Side-chain swaps in an antibody Fv against the exodeoxyribonuclease VII small subunit

A helical surface that mixes oily side chains with charged ones poses a double problem. A binder has to cover the nonpolar patches closely, yet any charge it shields from water needs a polar partner in return. The site considered here, on the exodeoxyribonuclease VII small subunit from Gammaproteobacteria, is such a surface, and the binder is an antibody Fv. All structures and binding effects described below come from computation, with nothing measured.

The target sequence is: MSRDTYEANIAFIEQTVKRLERNEVSIDELETLAREFADARKFCADRLTRIESVVQATLGAEEDQSGERT

The starting Fv is: VH: EVQLVQSGAEVKKPGSSVKVSCKASGGSFRVYAYSWVRQAPGQGLEWMGVIEPILGKTNYAQKFQGRVTITADESTSTAYMELSSLRSEDTAVYYCARQAPFLFALMSWGQGTLVTVSS VL: NFMLTQPHSVSESPGKTVTISCTRSSGFILFMPVQWYQQRPGSAPTTVIYEGTKRPSGVPDRFSGSIDSSSNSASLTISGLKTEDEADYYCQSEDLSTGHIVFGGGTKLTVL

Here is the predicted structure of the unmutated complex.
Amino acid sequence: MSRDTYEANIAFIEQTVKRLERNEVSIDELETLAREFADARKFCADRLTRIESVVQATLGAEEDQSGERT
Amino acid sequence: EVQLVQSGAEVKKPGSSVKVSCKASGGSFRVYAYSWVRQAPGQGLEWMGVIEPILGKTNYAQKFQGRVTITADESTSTAYMELSSLRSEDTAVYYCARQAPFLFALMSWGQGTLVTVSS
Amino acid sequence: NFMLTQPHSVSESPGKTVTISCTRSSGFILFMPVQWYQQRPGSAPTTVIYEGTKRPSGVPDRFSGSIDSSSNSASLTISGLKTEDEADYYCQSEDLSTGHIVFGGGTKLTVL
């Protein structure tokens, strides 16, 4: 799939939930959609944890450079 | 791996409140979600609610809506669960558990906190 | 919302294989992955299966999870049973519309 941004994956998750609530998912697409749904949720989870890791690494480098690390 | 260490056992009177803490160590705090799950003596696991600190969201099981408040303090990497208007039926072991955002697997569990409600 | 139904108890001899079922009453189980937790007496739960079939690090490969979409159910299978496997086992999933976590009622596994 070409969902490569956080916003696109969030939109896909929300759209898929609405389709499921309305019984608009065909039997033929069920397994593929379920896999893509799981992938989108994992993409969003990985994105947030990676951003947090980058933020923490940046703060750590600034503390080391300043010499006032505690 | 992350460790979740909970506050100690408490004995409470009916009508009072209890606040249990859950300190996370060994990693990032605010990006994960923290659920509270209780277990009455001889009973199964019962989910109470969750906080997602980075997303600024809480979600409570309907049974506890209005009585439970889940909060987080990022500066101490600690999640809290407060249950008010305690009754004897609230006697249970209270667990905290950590999950990734958007995911629902409780991958790390605290040791549990026994709360006893008696007159 | 929905219920997750487990047998109340199962028993089997050491060395044998046991399967514990978990049936979701509504909504497609494929979209709401099932987790399995082991709880030994007096201890906190630990995660033995997540996302239907995956094992956390340190969980023996004799623990396996599966999903059957036609019956809307999940299964935990423990092969080569050991006495240390005697515990309560809970399945868990989420309610897609509310984001709430739901546990099954639990299964007491007796070995021997």
């Amino acid at each position: 799939m070409s969902r490569d941004t956080y916003e696109a994956n969030i939109a896909f998750i929300e759209q898929t939930v609405k389709r499921l609530e309305r019984n608009e998912v065909s039997i033929d697409e069920l397994e593929t959609l379920a896999r893509e749904f799981a992938d989108a949720r994992k993409f969003c989870a990985d994105r947030l944890t990676r951003i947090e890791s980058v933020v923490q690494a940046t703060l750590g480098a600034e503390e080391d450079q300043s010499g006032e690390r505690t | 791996e992350v460790q979740l260490v909970q506050s100690g056992a408490e004995v409470k009177k009916p009508g009072s409140s209890v606040k249990v803490s859950c300190k996370a160590s060994g990693g990032s705090f605010r990006v994960y979600a923290y659920s509270w799950v209780r277990q009455a003596p001889g009973q199964g696991l019962e989910w109470m609610g969750v906080i997602e600190p980075i997303l600024g969201k809480t979600n409570y099981a309907q049974k506890f809506q209005g009585r439970v408040t889940i909060t987080a303090d990022e500066s101490t990497s600690t999640a809290y669960m407060e249950l008010s208007s305690l009754r004897s039926e609230d006697t249970a072991v209270y667990y905290c558990a950590r999950q990734a955002p958007f995911l629902f697997a409780l991958m790390s569990w605290g040791q549990g906190t026994l709360v006893t409600v008696s007159s | 919302n929905f219920m997750l139904t487990q047998p109340h108890s199962v028993s089997e001899s050491p060395g044998k294989t046991v399967t514990i079922s978990c049936t979701r009453s509504s909504g497609f189980i494929l979209f709401m992955p099932v987790q399995w937790y082991q709880q030994r007496p007096g201890s906190a739960p630990t995660t033995v299966i997540y996302e239907g079939t995956k094992r956390p690090s340190g969980v023996p490969d004799r623990f396996s999870g599966s999903i059957d979409s036609s019956s809307n159910s999940a299964s935990l299978t423990i092969s080569g049973l050991k006495t240390e496997d005697e515990a309560d086992y809970y399945c868990q999933s989420e309610d897609l519309s509310t984001g709430h976590i739901v546990f099954g009622g639990g299964t007491k596994l007796t070995v021997l």

Binder residues carry H: for the heavy chain or L: for the light chain, and target residues have no prefix. Numbering is sequential along each chain and follows no antibody scheme. Each candidate is compared with the parent sequence, meaning the best design so far.

The first candidate is H:Phe102→Asp, in CDR-H3. The phenylalanine rests against Tyr6, Ile10, Cys44 and Leu48, and its backbone hydrogen bonds to Arg41. Honestly, this mutant looks like a step backward in the prediction. No reliable pose emerges for it, but a small, charged carboxylate is probably a poor substitute for a ring in such nonpolar surroundings.

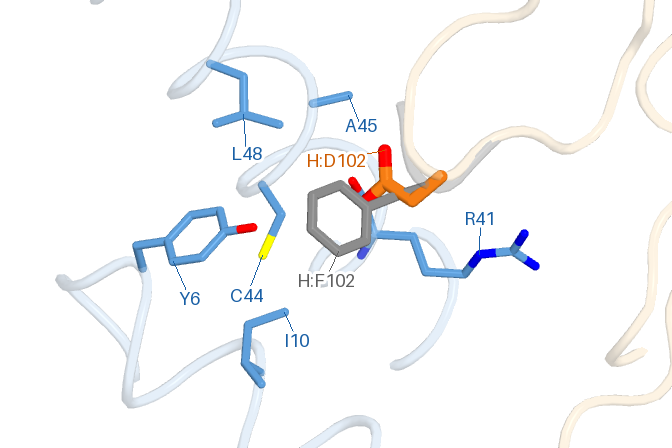
H:Phe102→Asp beside Tyr6, Ile10, Cys44 and Leu48, with the old side chain gray, the new one orange and target residues blue. Throughout, dashed lines are the polar contacts of just the one model drawn; a bond that most other predictions lack is treated as absent in the text.

In CDR-L1, L:Phe31→Ile replaces a ring that touches Leu20, Leu30, Leu33, Ala34 and Phe37, at a position whose backbone hydrogen bonds to Arg41. Relative to the parent sequence, the swap makes the predicted interaction neither stronger nor weaker. Isoleucine gives up Leu33 and the hydrogen bond but holds the other contacts, which suggests that a smaller hydrophobic group covers enough of this patch. The parent keeps phenylalanine.

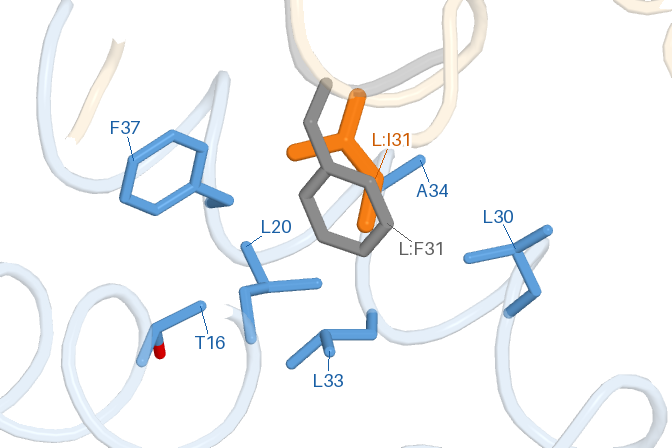
L:Phe31→Ile among Leu20, Leu30, Leu33, Ala34 and Phe37.

Here L:Ser97→Gln is examined, at a CDR-L3 serine that only grazes Glu21. Predicted binding is diminished by it. The new arrangement is uncertain, so we can only guess that the longer amide is harder to accommodate than a compact hydroxyl.

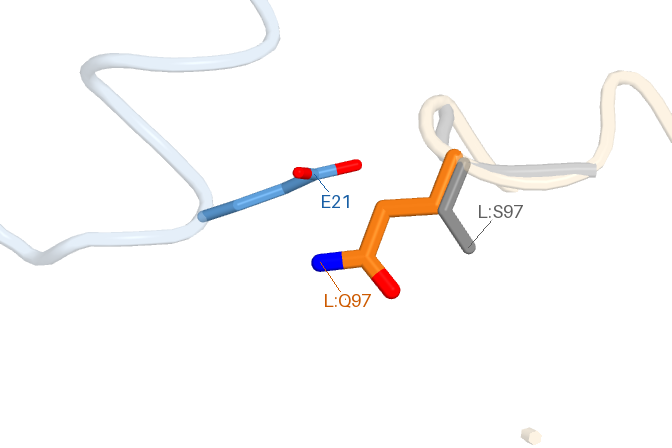
L:Ser97→Gln shown with the target's Glu21.

Next door, L:Leu96→Ile moves the branch point of a side chain that leans on Phe37. Under this swap, the interface is expected to be about as strong as before. Isoleucine reaches Val17 as well as Phe37, and L:Ser97 gains a hydrogen bond to Glu21. Added contacts need not bring a net benefit, and the parent keeps leucine.

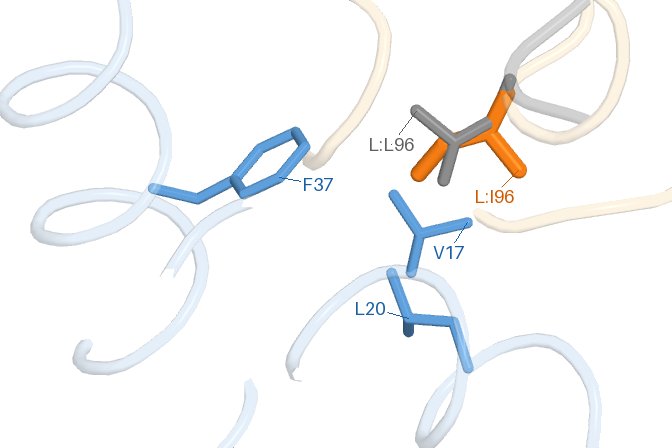
L:Leu96→Ile near Val17, Leu20 and Phe37.

The swap H:Arg30→His changes a CDR-H1 arginine that lies against Glu52 and forms a salt bridge with it. The modelled mutant looks like a step backward. Its pose is unresolved, but histidine is shorter and mostly uncharged at neutral pH, so loss of the salt bridge is a likely cause.

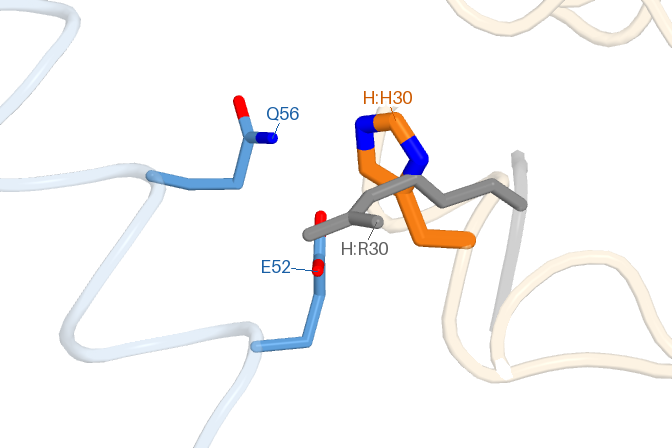
H:Arg30→His with Glu52 and Gln56.

In the same loop, H:Ser28→Arg puts a positive charge where serine makes only glancing contact with Glu52. Relative to the parent sequence, it makes the computed interaction weaker. There is no trustworthy structure to explain why. Glu52 already has a partner in H:Arg30, and another arginine may simply crowd or repel that residue.

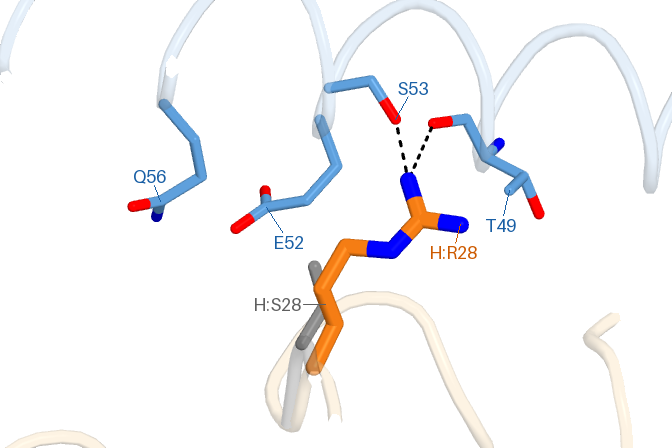
H:Ser28→Arg alongside Thr49, Glu52, Ser53 and Gln56.

Now consider H:Pro101→Trp, at a CDR-H3 proline that sits against Ala45 and Leu48. Binding is predicted to be diminished. The candidate cannot be placed with confidence. Proline is compact and restrains the backbone, so tryptophan could both overfill the space and change the shape of the loop.

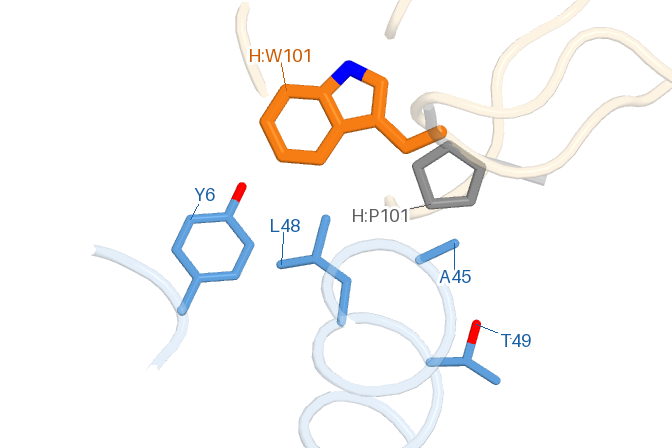
H:Pro101→Trp with Tyr6, Ala45, Leu48 and Thr49.

With L:Leu96→Asp we return to the leucine that leans on Phe37. Under this swap, the interface is expected to become far weaker, and no dependable pose is found. Since isoleucine is tolerated here, the position appears to need nonpolar character more than an exact shape. Aspartate would have to shed water with little to compensate.

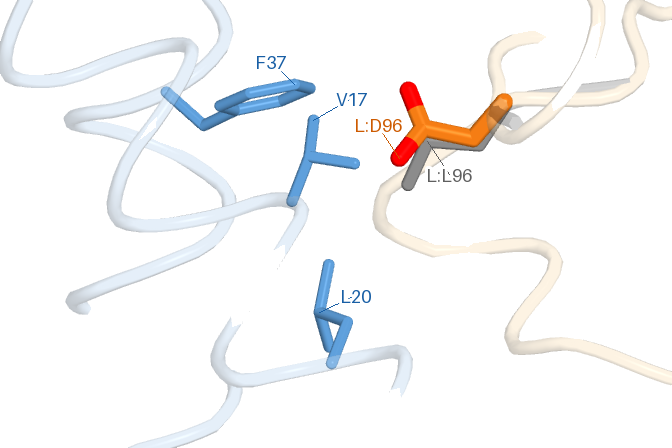
L:Leu96→Asp, laid onto the parent's pose, near Val17, Leu20 and Phe37.

The candidate H:Val31→Ile adds one carbon to a CDR-H1 side chain in contact with Leu48, Thr49 and Glu52. In the calculation, this mutant looks like a setback. Its contacts cannot be assigned reliably. Valine may already fill the available room, in which case even a conservative enlargement would be costly.

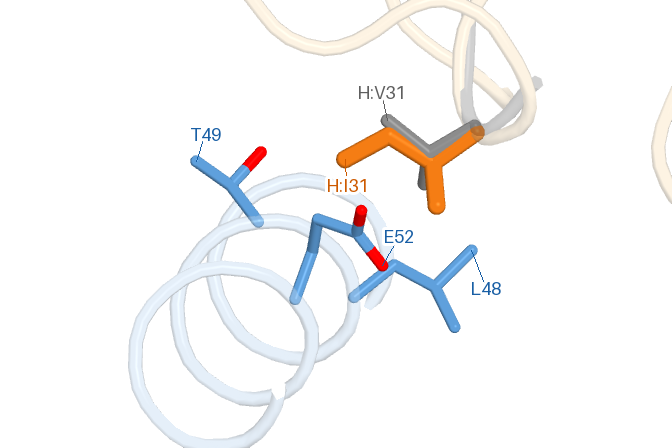
H:Val31→Ile beside Leu48, Thr49 and Glu52.

In CDR-H2, H:Leu55→Phe replaces a leucine that hardly reaches Leu48. Relative to the parent sequence, the swap makes the predicted interaction stronger. The ring now packs against Leu48, plausibly closing a gap over nonpolar surface. This candidate becomes the parent sequence.

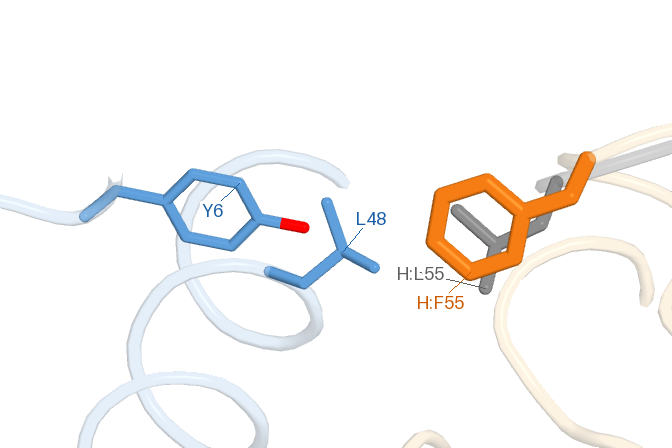
H:Leu55→Phe with Tyr6 and Leu48.

Here the swap is L:Glu94→Tyr, at the CDR-L3 glutamate that forms a salt bridge with Arg41. Computed binding is greatly diminished. Tyrosine only brushes Phe37 and Arg41. The likely cost is that the arginine, surrounded by binder loops, is left without its countercharge.

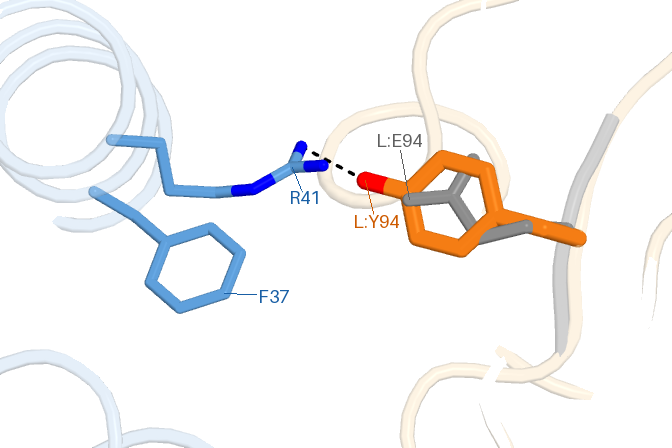
L:Glu94→Tyr near Phe37 and Arg41.

The swap H:Phe104→Tyr adds a hydroxyl to a CDR-H3 ring that lies against Arg41. Under it, the interface is predicted to become stronger. Yet tyrosine makes only marginal contact with Arg41, so the contacts do not explain the gain. The swap joins H:Leu55→Phe in the parent sequence.

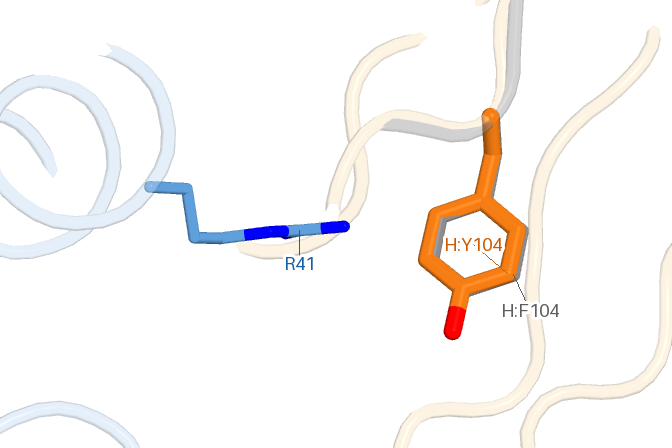
H:Phe104→Tyr shown with the target's Arg41.

In CDR-L1, L:Leu30→Phe enlarges a leucine that, in the current parent, touches the target's Leu30 and Glu31. Honestly, the modelled mutant looks like a large step backward. The ring contacts Leu30 and Ala34, while L:Phe28 loses its packing with Leu20 and L:Phe31 loses its backbone hydrogen bond to Arg41. Making room for the ring seems to disturb its neighbours in the loop.

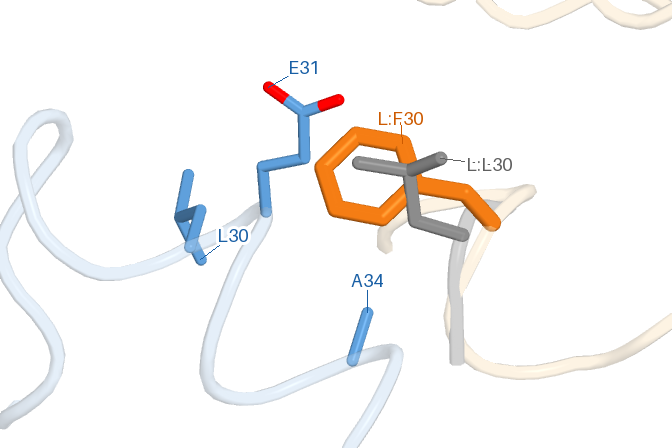
L:Leu30→Phe with the target's Leu30, Glu31 and Ala34.

The candidate H:Leu103→Phe makes the same exchange in CDR-H3, where leucine rests on Arg41 and Ala45. Relative to the parent sequence, it makes the computed interaction weaker. Phenylalanine keeps those contacts and adds Lys42, and L:Leu30 picks up Ala34. However, H:Val31, H:Tyr32 and H:Pro101 all lose their packing with Thr49, which suggests that the added bulk shifts the heavy chain on the helix.

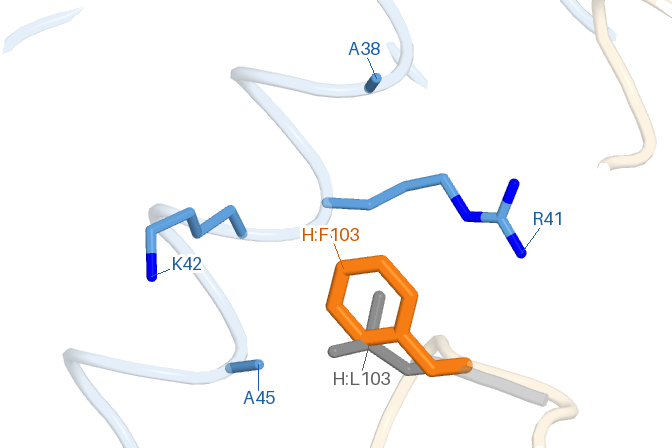
H:Leu103→Phe alongside Ala38, Arg41, Lys42 and Ala45.

Now take H:Arg30→Ser, which revisits the arginine paired with Glu52. Predicted binding is sharply diminished. Serine scarcely reaches the glutamate, and H:Ile54 loses its packing with Leu48. A backbone hydrogen bond gained between H:Val31 and Glu52, and packing gained between H:Phe102 and Leu48, apparently cannot compensate. Together with the histidine result, this points to a need for arginine's reach and charge.

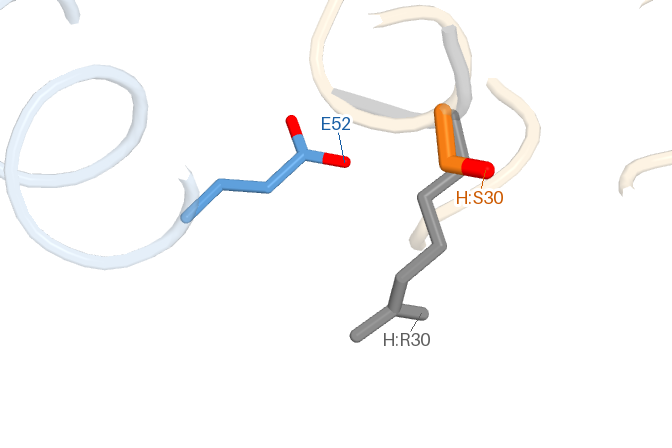
H:Arg30→Ser shown with the target's Glu52.

The swap L:Met32→Ala trims a CDR-L1 methionine that has no consistent contact with the target. Under it, the interface is expected to become stronger. Alanine only skims Arg41, but L:Leu30 gains contact with Ala34. The benefit may be indirect, with the smaller side chain letting the loop settle more comfortably. This swap is also carried into the parent sequence.

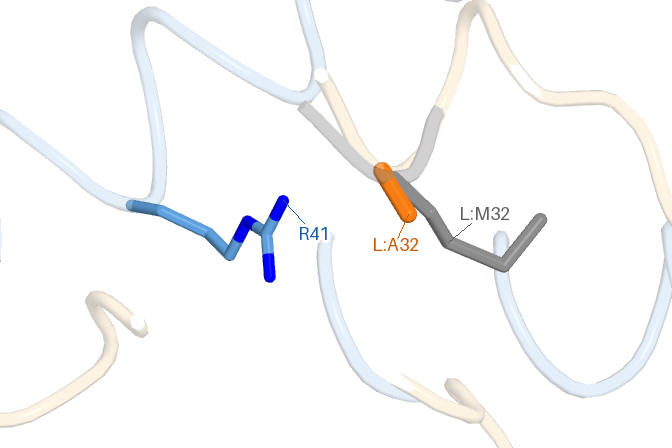
L:Met32→Ala near the target's Arg41.

With H:Leu103→Asp, a carboxylate replaces the leucine on Arg41 and Ala45. In the prediction, this mutant looks like a wash. Aspartate makes no lasting contact, even with the arginine. Elsewhere H:Phe102 gains Ala45 and L:Ser97 packs against Glu21, while H:Tyr32 loses Thr49. The position seems to tolerate lost packing better than extra bulk, and leucine stays in the parent.

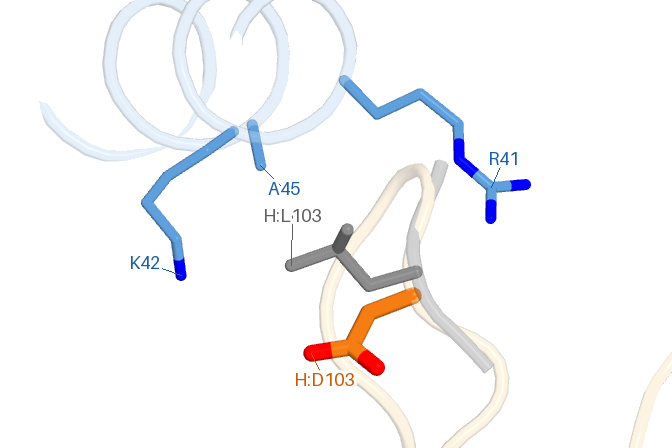
H:Leu103→Asp with Arg41, Lys42 and Ala45.

The candidate L:Leu30→Tyr changes the CDR-L1 leucine that now touches Glu31 and Ala34. Relative to the parent sequence, it makes the predicted interaction far weaker. Tyrosine retains Ala34 but not Glu31. Because phenylalanine fares similarly, the bulky, rigid ring is a more likely cause than the hydroxyl.

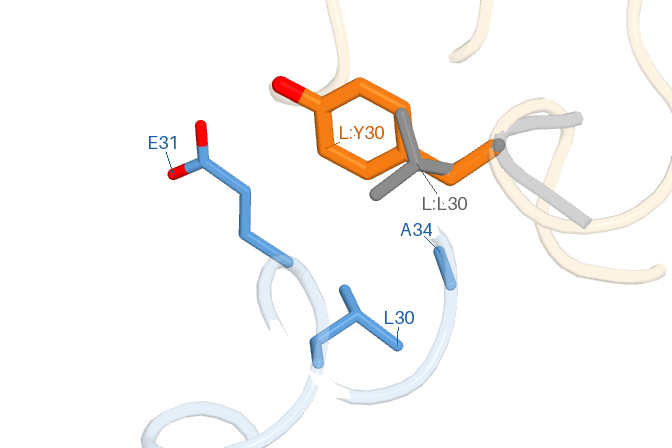
L:Leu30→Tyr beside the target's Leu30, Glu31 and Ala34.

The best design overall carries H:Leu55→Phe + H:Phe104→Tyr + L:Met32→Ala. It is predicted to bind far better than the starting Fv, and its interface is modelled with confidence.

Its sequence is: VH: EVQLVQSGAEVKKPGSSVKVSCKASGGSFRVYAYSWVRQAPGQGLEWMGVIEPIFGKTNYAQKFQGRVTITADESTSTAYMELSSLRSEDTAVYYCARQAPFLYALMSWGQGTLVTVSS VL: NFMLTQPHSVSESPGKTVTISCTRSSGFILFAPVQWYQQRPGSAPTTVIYEGTKRPSGVPDRFSGSIDSSSNSASLTISGLKTEDEADYYCQSEDLSTGHIVFGGGTKLTVL

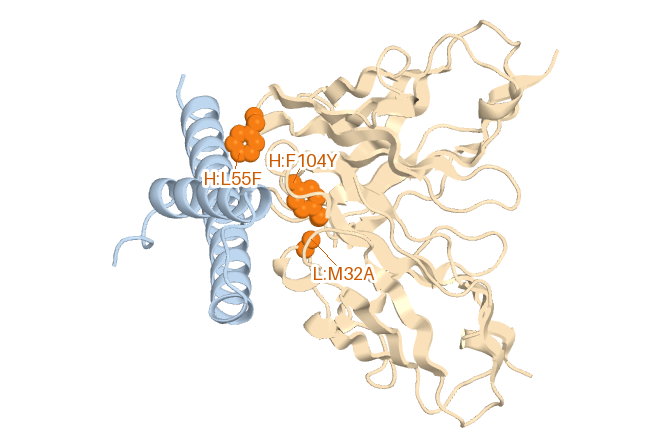
The whole final complex, with the target pale blue, the binder pale orange and the side chains of H:Phe55, H:Tyr104 and L:Ala32 as orange spheres.

For this target, the predictions favor hydrophobic coverage supported by well-placed charges. On the heavy chain, the ring of H:Phe102 covers Tyr6, Ile10, Cys44 and Leu48, with H:Phe55 adding to the packing on Leu48 and the compact H:Val31 and H:Pro101 fitting close to the helix. On the light chain, L:Phe31 and L:Leu96 cover the patch around Phe37, and isoleucine serves about equally well at either position. The charge pairs to preserve are H:Arg30 with Glu52 and L:Glu94 with Arg41. Near that target arginine, H:Tyr104 and the small L:Ala32 are preferred, while the short, polar L:Ser97 suits Glu21.

The predictions disfavor breaking either salt bridge, putting aspartate in place of H:Phe102 or L:Leu96, and adding an arginine at H:Ser28. They also argue against enlarging H:Val31 or L:Ser97, and against aromatic rings at L:Leu30, H:Pro101 or H:Leu103. Extra bulk appears useful where it closes a gap, and is best avoided where a loop already sits snugly on the target.